Side-chain swaps in a nanobody against a bacterial ABM domain protein

The target is a bacterial ABM domain-containing protein. Its site is mostly helical and mixes small and hydrophobic side chains with charged ones. The binder is a nanobody of 118 residues.

Target sequence: MTTLFVRHEVSDYTSWRKIYDAFHQVQKANGVTAEAVYRATDNPNDITVTHEFATLEAAQAFSKLEELKAAMSKGGVLGTPTVWFANKT

Starting nanobody: QVQLVESGGGLVQPGGSLRLSCAASGFDFDDALMTWVRQAPGKGPEWIAVIFGDVIIHRTDSTKGRFTISRDNAKNTLYLQMTSLKPEDTALYYCAKLGGKDYEIEYRGPGTQVTVSS

A model of the two together, with the target as the first chain:
């Protein structure tokens, strides 16, 4: 089981979250089995998102979807997101 | 009261273009998950594209590259720009407001007919 981590700052959490939520069916259709959103305690606009997958290959494919890349640009994501993968133990 | 009213349909030759419009009222259009759906006789409905705000969430493969969903918040209007039209695009096209994360149709318009024929 592989988790995709994405960390980025957002310009407005409420606006970003509405766009994030609109992708729920796309997440399910692409193999996301669980998701969570974390807001940093010292900066509530510093966001970390987790997406769990059955395999690394599914996580990598999801991270490359063009609609998601375009949505981050329009959803107020600031700078370049930090992305990494880890296996849950 | 929620209203969705489509316009811009009609008869067009293969290879032609049309722009469909959907005038929306009675809800917060800026915060709405919106879609265009087409219904051909004897076939099930097909979700063409889903948009939230200025963000395209999903596009169906059959019309990707030929049809473009967009919106104008100042006019509370949803658009579908159709190009390179084919006879198989003949259908009733309607706009819909989707609810929640499960994309259930909350409201839809009566639709506008598009007929592609020589």
């Amino acid at each position: 089981m592989t988790t995709l981590f994405v960390r980025h700052e957002v310009s407005d959490y409420t606006s970003w979250r509405k766009i994030y939520d609109a992708f729920h069916q796309v997440q399910k259709a692409n193999g996301v089995t669980a998701e969570a959103v974390y807001r940093a305690t010292d900066n509530p606009n510093d966001i970390t998102v987790t997406h769990e997958f059955a395999t690394l290959e599914a996580a990598q494919a999801f991270s490359k979807l063009e609609e998601l890349k375009a949505a981050m640009s329009k959803g107020g994501v600031l700078g370049t997101p930090t992305v990494w993968f880890a296996n849950k133990t | 009261q929620v209203q969705l009213v489509e316009s811009g349909g009609g008869l067009v030759q293969p290879g032609g273009s049309l722009r469909l419009s959907c005038a929306a009222s009675g809800f917060d259009f800026d915060d709405a998950l919106m879609t265009w759906v087409r219904q051909a006789p004897g076939k099930g409905p097909e979700w063409i594209a889903v948009i939230f705000g200025d963000v395209i969430i999903h596009r169906t493969d059959s019309t990707k590259g030929r049809f473009t969903i967009s919106r104008d918040n100042a006019k509370n209007t949803l658009y579908l720009q159709m190009t390179s039209l084919k006879p198989e695009d003949t259908a009733l096209y309607y706009c819909a407001k989707l609810g929640g994360k499960d994309y259930e149709i909350e409201y839809r318009g009566p639709g506008t007919q598009v007929t592609v024929s020589s």

All structures and binding effects described here are predicted by computation, and none has been measured. Residues are numbered sequentially along each chain, not by an antibody scheme.

In the starting model, the nanobody's CDR2 loop lays F52, V55 and I57 over a target patch formed by K18, I19, A22, F23, A71 and K74. Binder R59 and K64 form salt bridges with target E67, and binder D31 pairs with target K18. From CDR3, K101 and Y103 reach target A22, H24 and Q25. Each design is made from, and compared with, the parent sequence, meaning the best one so far.

1. The first design is F52L/E104R. Binder F52 rests against target K18, I19 and A22, while E104 in CDR3 has no lasting contact. The pair comes out ahead in the prediction and becomes the parent sequence. L52 keeps K18 and I19 but leaves A22, and R104 finds no steady partner. Binder R59 and K64 gain salt bridges to target E66. A smaller side chain at 52 may let CDR2 settle differently, but neither swap can be credited alone.

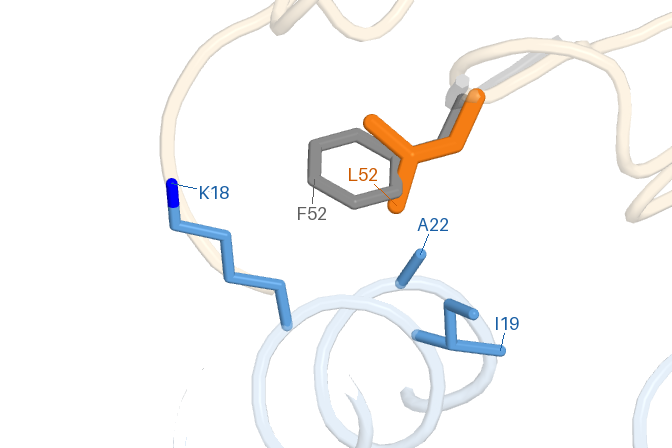
F52L beside target K18, I19 and A22, with the old side chain in gray, the new one in orange and target residues in blue. Only one of the repeated predictions is pictured each time, with dashes for its possible hydrogen bonds; the text follows the consensus of the predictions, so the two can differ.

2. D102Y/Y103H changes adjacent CDR3 residues. D102 only grazes target Q25, whereas Y103 lies against Q25 and hydrogen-bonds to the backbone of target A22. The combination is predicted to be very harmful. The nanobody can no longer be placed reliably, so new contacts are unknown. Histidine may be too short to do tyrosine's job, although the added bulk at 102 could also contribute.

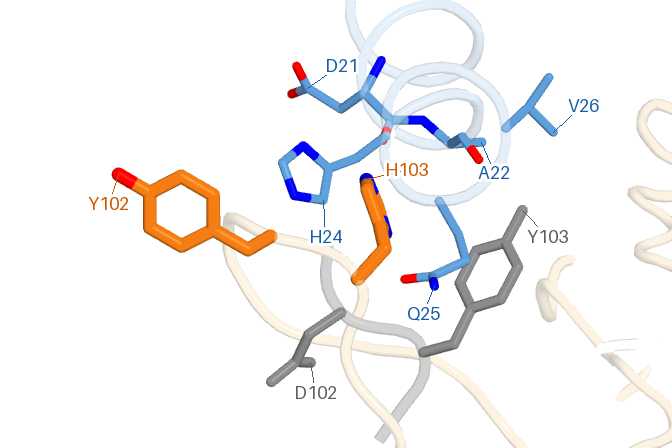
D102Y/Y103H with target D21, A22, H24, Q25 and V26.

3. I56H/Y103V alters a CDR2 residue that brushes target F23 and E67, along with the tyrosine that meets target A22 and Q25. This design comes out far behind in the prediction, with no dependable binding geometry. Valine has neither a ring to cover Q25 nor a side-chain hydrogen-bond donor. That is a plausible cause, but it cannot be separated from the swap at 56.

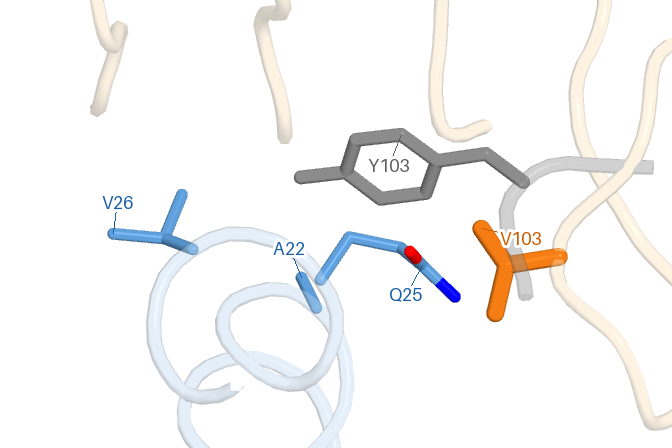
Y103V laid onto the parent's pose, near target A22, Q25 and V26.

4. K101F replaces a CDR3 lysine. In the parent sequence it sits against target D21 and H24, forms a salt bridge with D21, makes a backbone hydrogen bond with Q25 and lies near the like charge of target R17. The swap is predicted to be strongly harmful, and the model settles on no clear complex. Any relief from repulsion seems to be outweighed by putting a rigid, nonpolar ring among polar residues.

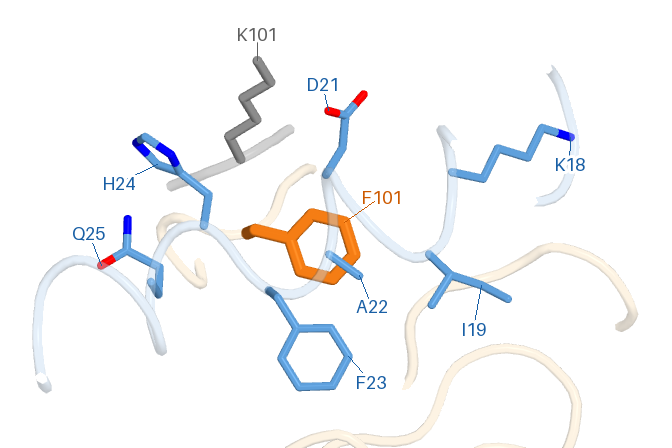
K101F superimposed on the parent's pose, with target residues including D21, H24 and Q25.

5. H58N changes a CDR2 histidine that has only glancing contact with target V26 and E67. In the prediction it comes out far behind, and its position on the target is uncertain. Such light contacts do not explain so large a loss. The histidine might support the shape of CDR2 between binder I57 and R59.

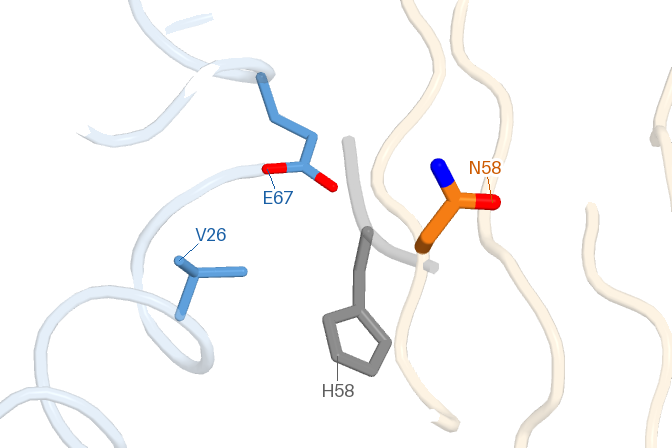
H58N laid onto the parent's pose beside target V26 and E67.

6. D102S/Y103R removes the acid at the edge of target Q25 and puts arginine in place of the ring that contacts target A22 and Q25. Together the swaps are predicted to be very harmful. No trustworthy arrangement emerges. Arginine can donate hydrogen bonds, but its flexible, charged chain may be a poor substitute for an aromatic face; the serine's share is unknown.

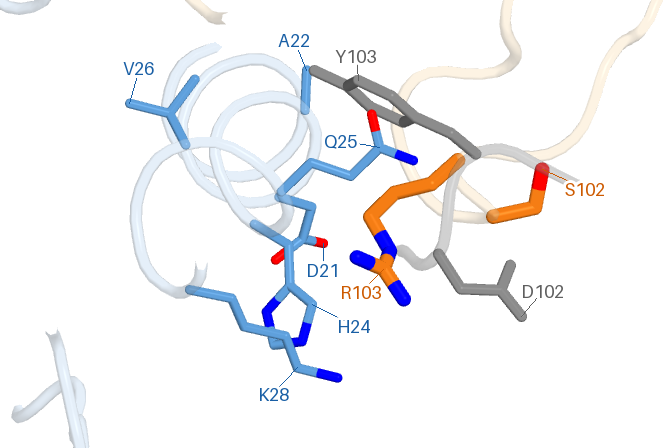
D102S/Y103R with target residues including A22, Q25, V26 and K28.

7. K101H puts a small polar ring in place of the lysine that engages target D21, H24 and Q25. It comes out behind in the prediction. H101 still leans on D21 and H24, but the D21 salt bridge and the backbone hydrogen bond with Q25 are gone. Histidine's polarity may explain why it costs less than phenylalanine, while neither ring offers lysine's flexibility and dependable positive charge.

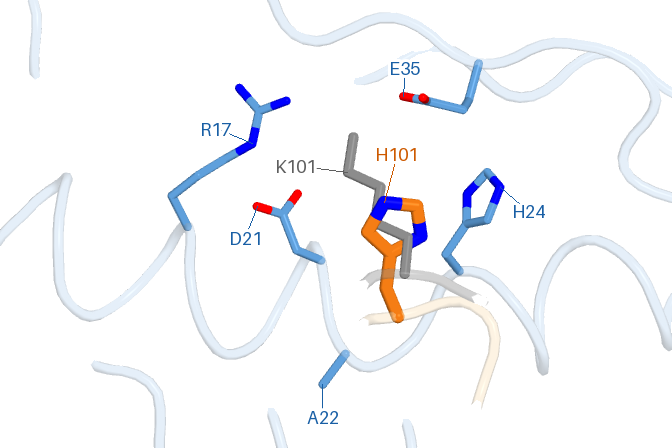
K101H among target R17, D21, A22, H24 and E35.

8. Y103W enlarges the ring that covers target Q25 and hydrogen-bonds to the A22 backbone. The swap is predicted to be helpful and joins F52L/E104R in the parent sequence. W103 preserves those interactions and also reaches target V26, probably because the indole combines a hydrogen-bond donor with a broader nonpolar face. The gain comes despite the loss of salt bridges from binder D31 to target K18 and from binder K101 to target D21.

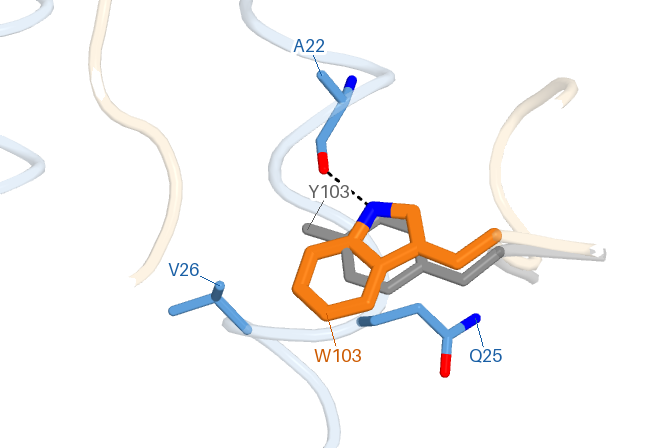
Y103W next to target A22, Q25 and V26.

9. W103R exchanges that tryptophan, with its contacts to target A22, Q25 and V26, for arginine. The design comes out far behind in the prediction and has no reliable placement. Here the loss belongs to position 103 alone. Length and hydrogen-bond donors are apparently insufficient without an aromatic ring to lie against the helix.

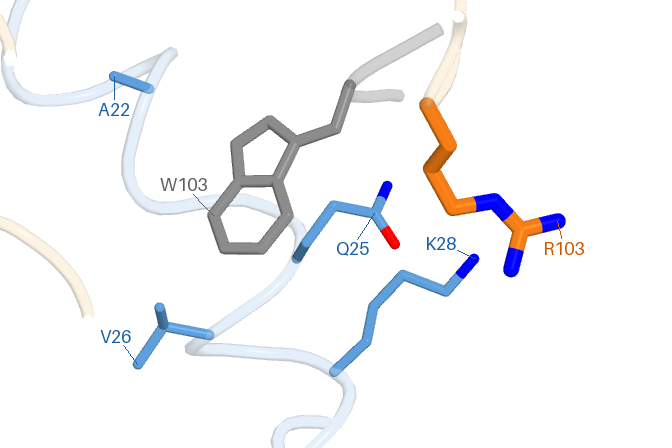
W103R overlaid on the parent's pose, with target A22, Q25, V26 and K28.

10. R59F/W103Q changes both CDR2 and CDR3. Binder R59 pairs with target E66 and E67, and W103 meets target A22, Q25 and V26. The double swap is predicted to be severely harmful, leaving the complex unresolved. Phenylalanine cannot form salt bridges and glutamine lacks the indole's surface, so either or both could be responsible.

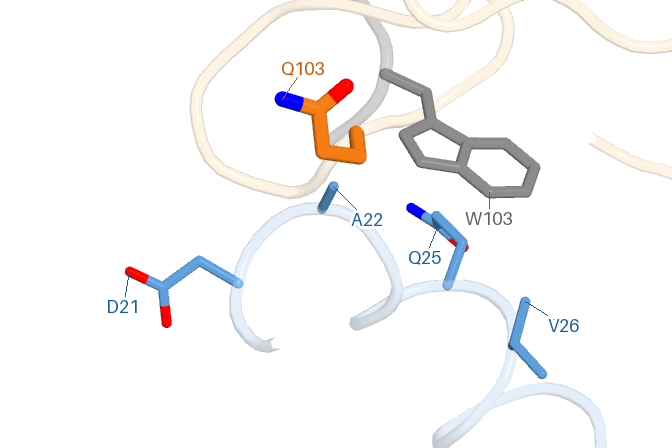
W103Q with target D21, A22, Q25 and V26.

11. I57Y introduces an aromatic side chain where CDR2 nestles against target A22 and F23. It comes out far behind in the prediction. Y57 keeps F23 but trades A22 for target V26 and E67. Binder D31 regains its salt bridge to target K18, yet binder D54 loses its backbone hydrogen bond with target K74, and binder R59 loses its bridges to E66 and E67. The ring probably makes its new contacts by displacing the rest of the loop.

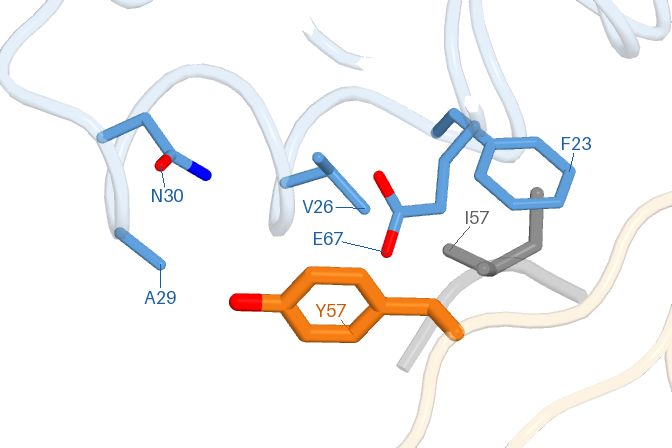
I57Y, with the old binder laid onto the new pose, near target F23, V26, A29, N30 and E67.

12. I57L keeps the size and hydrophobicity of the residue on target A22 and F23 but moves its branch point. This swap is predicted to be very harmful. L57 touches F23 and V26 and leaves A22, while binder V55 slides from target A71 to A70. The links from binder D54 to target K74 and from binder R59 to target E67 disappear. The resemblance to I57Y suggests that shape, particularly branching next to the backbone, keeps CDR2 in register.

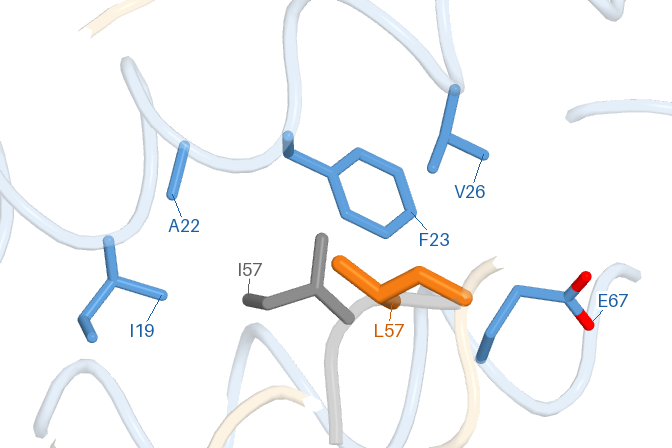
I57L among target I19, A22, F23, V26 and E67.

13. D102K reverses the charge of the CDR3 residue that skims target Q25. The design comes out behind in the prediction. K102 touches Q25 just as lightly, and binder K101 even recovers its salt bridge to target D21. The contacts do not account for the loss.

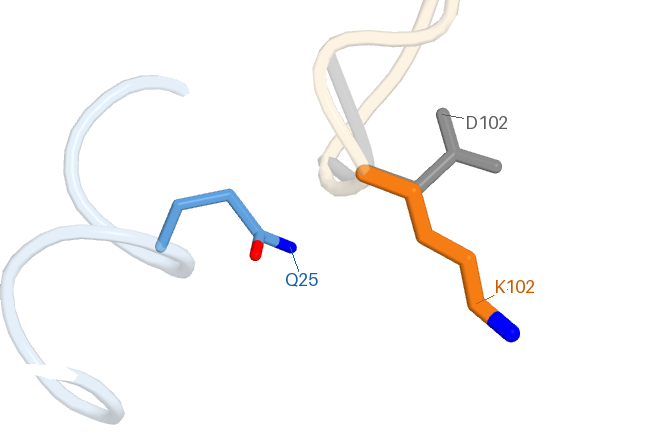
D102K beside target Q25.

14. R59K retains the positive charge that pairs with target E66 and E67 but carries it on a shorter side chain. It is predicted to be harmful. K59 forms no salt bridge and scarcely reaches E67. Binder K64 also loses its bridge to E67, although binder D31 regains target K18. Arginine's reach and broad guanidinium group seem to matter beyond charge alone.

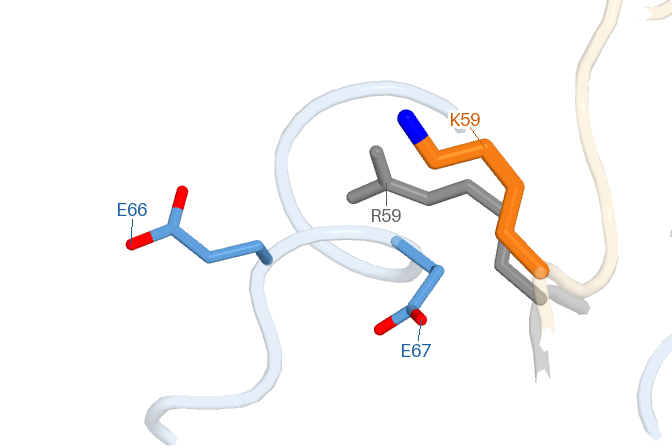
R59K with target E66 and E67.

15. I57V/D102T trims the side chain on target A22 and F23 and neutralizes the one bordering target Q25. The pair is predicted to be harmless but brings no clear gain, so the parent sequence stays. V57 holds A22 and F23, T102 remains at the fringe of Q25, and binder K101 no longer rests on target D21. Valine shares isoleucine's beta branch, which supports the shape argument, though the swaps could be offsetting each other.

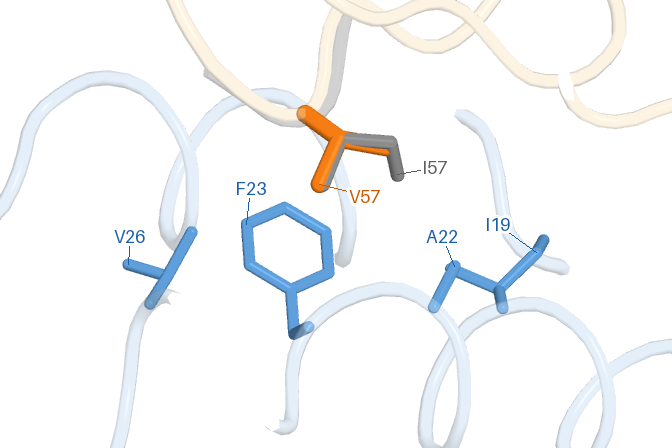
I57V near target I19, A22, F23 and V26.

16. L52F/W103R restores the original phenylalanine where leucine meets target K18 and I19, and replaces the tryptophan on target A22, Q25 and V26. In the prediction it comes out far behind, without a credible docked structure. W103R did the same by itself in design 9, so little is learned about F52 except that it offers no rescue.

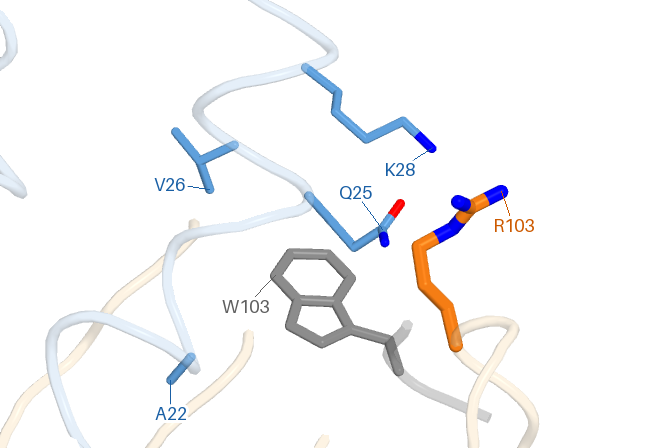
W103R laid onto the parent's pose beside target A22, Q25, V26 and K28.

17. R59H/W103Y replaces the arginine paired with target E66 and E67 and returns tyrosine to the position on target A22, Q25 and V26. The result is predicted to be highly harmful, and no binding geometry can be assigned with confidence. This sequence differs from design 1, which had a defined interface, only by R59H. That points to the histidine, probably too short and too weakly charged to engage the glutamates.

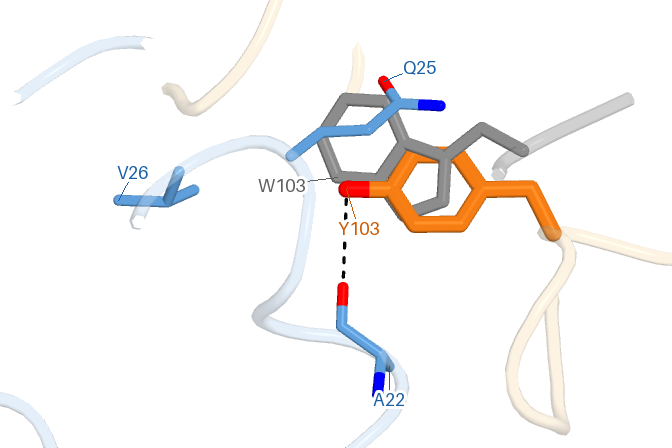
W103Y with target A22, Q25 and V26.

The best sequence overall is design 8, carrying F52L/Y103W/E104R. It comes out far ahead of the starting nanobody in the prediction, and its modelled interface is moderately confident.

Final nanobody: QVQLVESGGGLVQPGGSLRLSCAASGFDFDDALMTWVRQAPGKGPEWIAVILGDVIIHRTDSTKGRFTISRDNAKNTLYLQMTSLKPEDTALYYCAKLGGKDWRIEYRGPGTQVTVSS

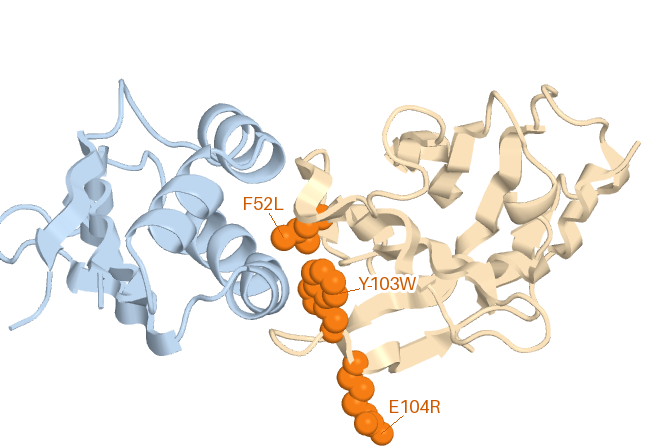
The final complex, with the target in pale blue, the binder in pale orange and the side chains changed by F52L/Y103W/E104R as orange spheres.

Against this target, the predictions favor a compact hydrophobic CDR2 surface. Binder L52 lies on target K18 and I19, binder V55 on target I19, A71 and K74, and binder D54 adds a backbone hydrogen bond with K74. Position 57 appears to need a beta-branched residue, isoleucine or perhaps valine, on target A22 and F23. Beside this patch, target E66 and E67 are best met by arginine at 59, with framework K64 also pairing with E67. Leucine at 52 is supported only in combination with E104R.

In CDR3, the predictions favor lysine at 101 against target D21, H24 and Q25. At 103 they favor a large aromatic hydrogen-bond donor, tryptophan over tyrosine, that bonds to the target's A22 backbone and covers Q25 and V26. They argue against leucine or tyrosine at 57, lysine or histidine at 59, phenylalanine or histidine at 101, and arginine at 103. H58N and D102K are also disfavored, even though those positions make little contact with the target.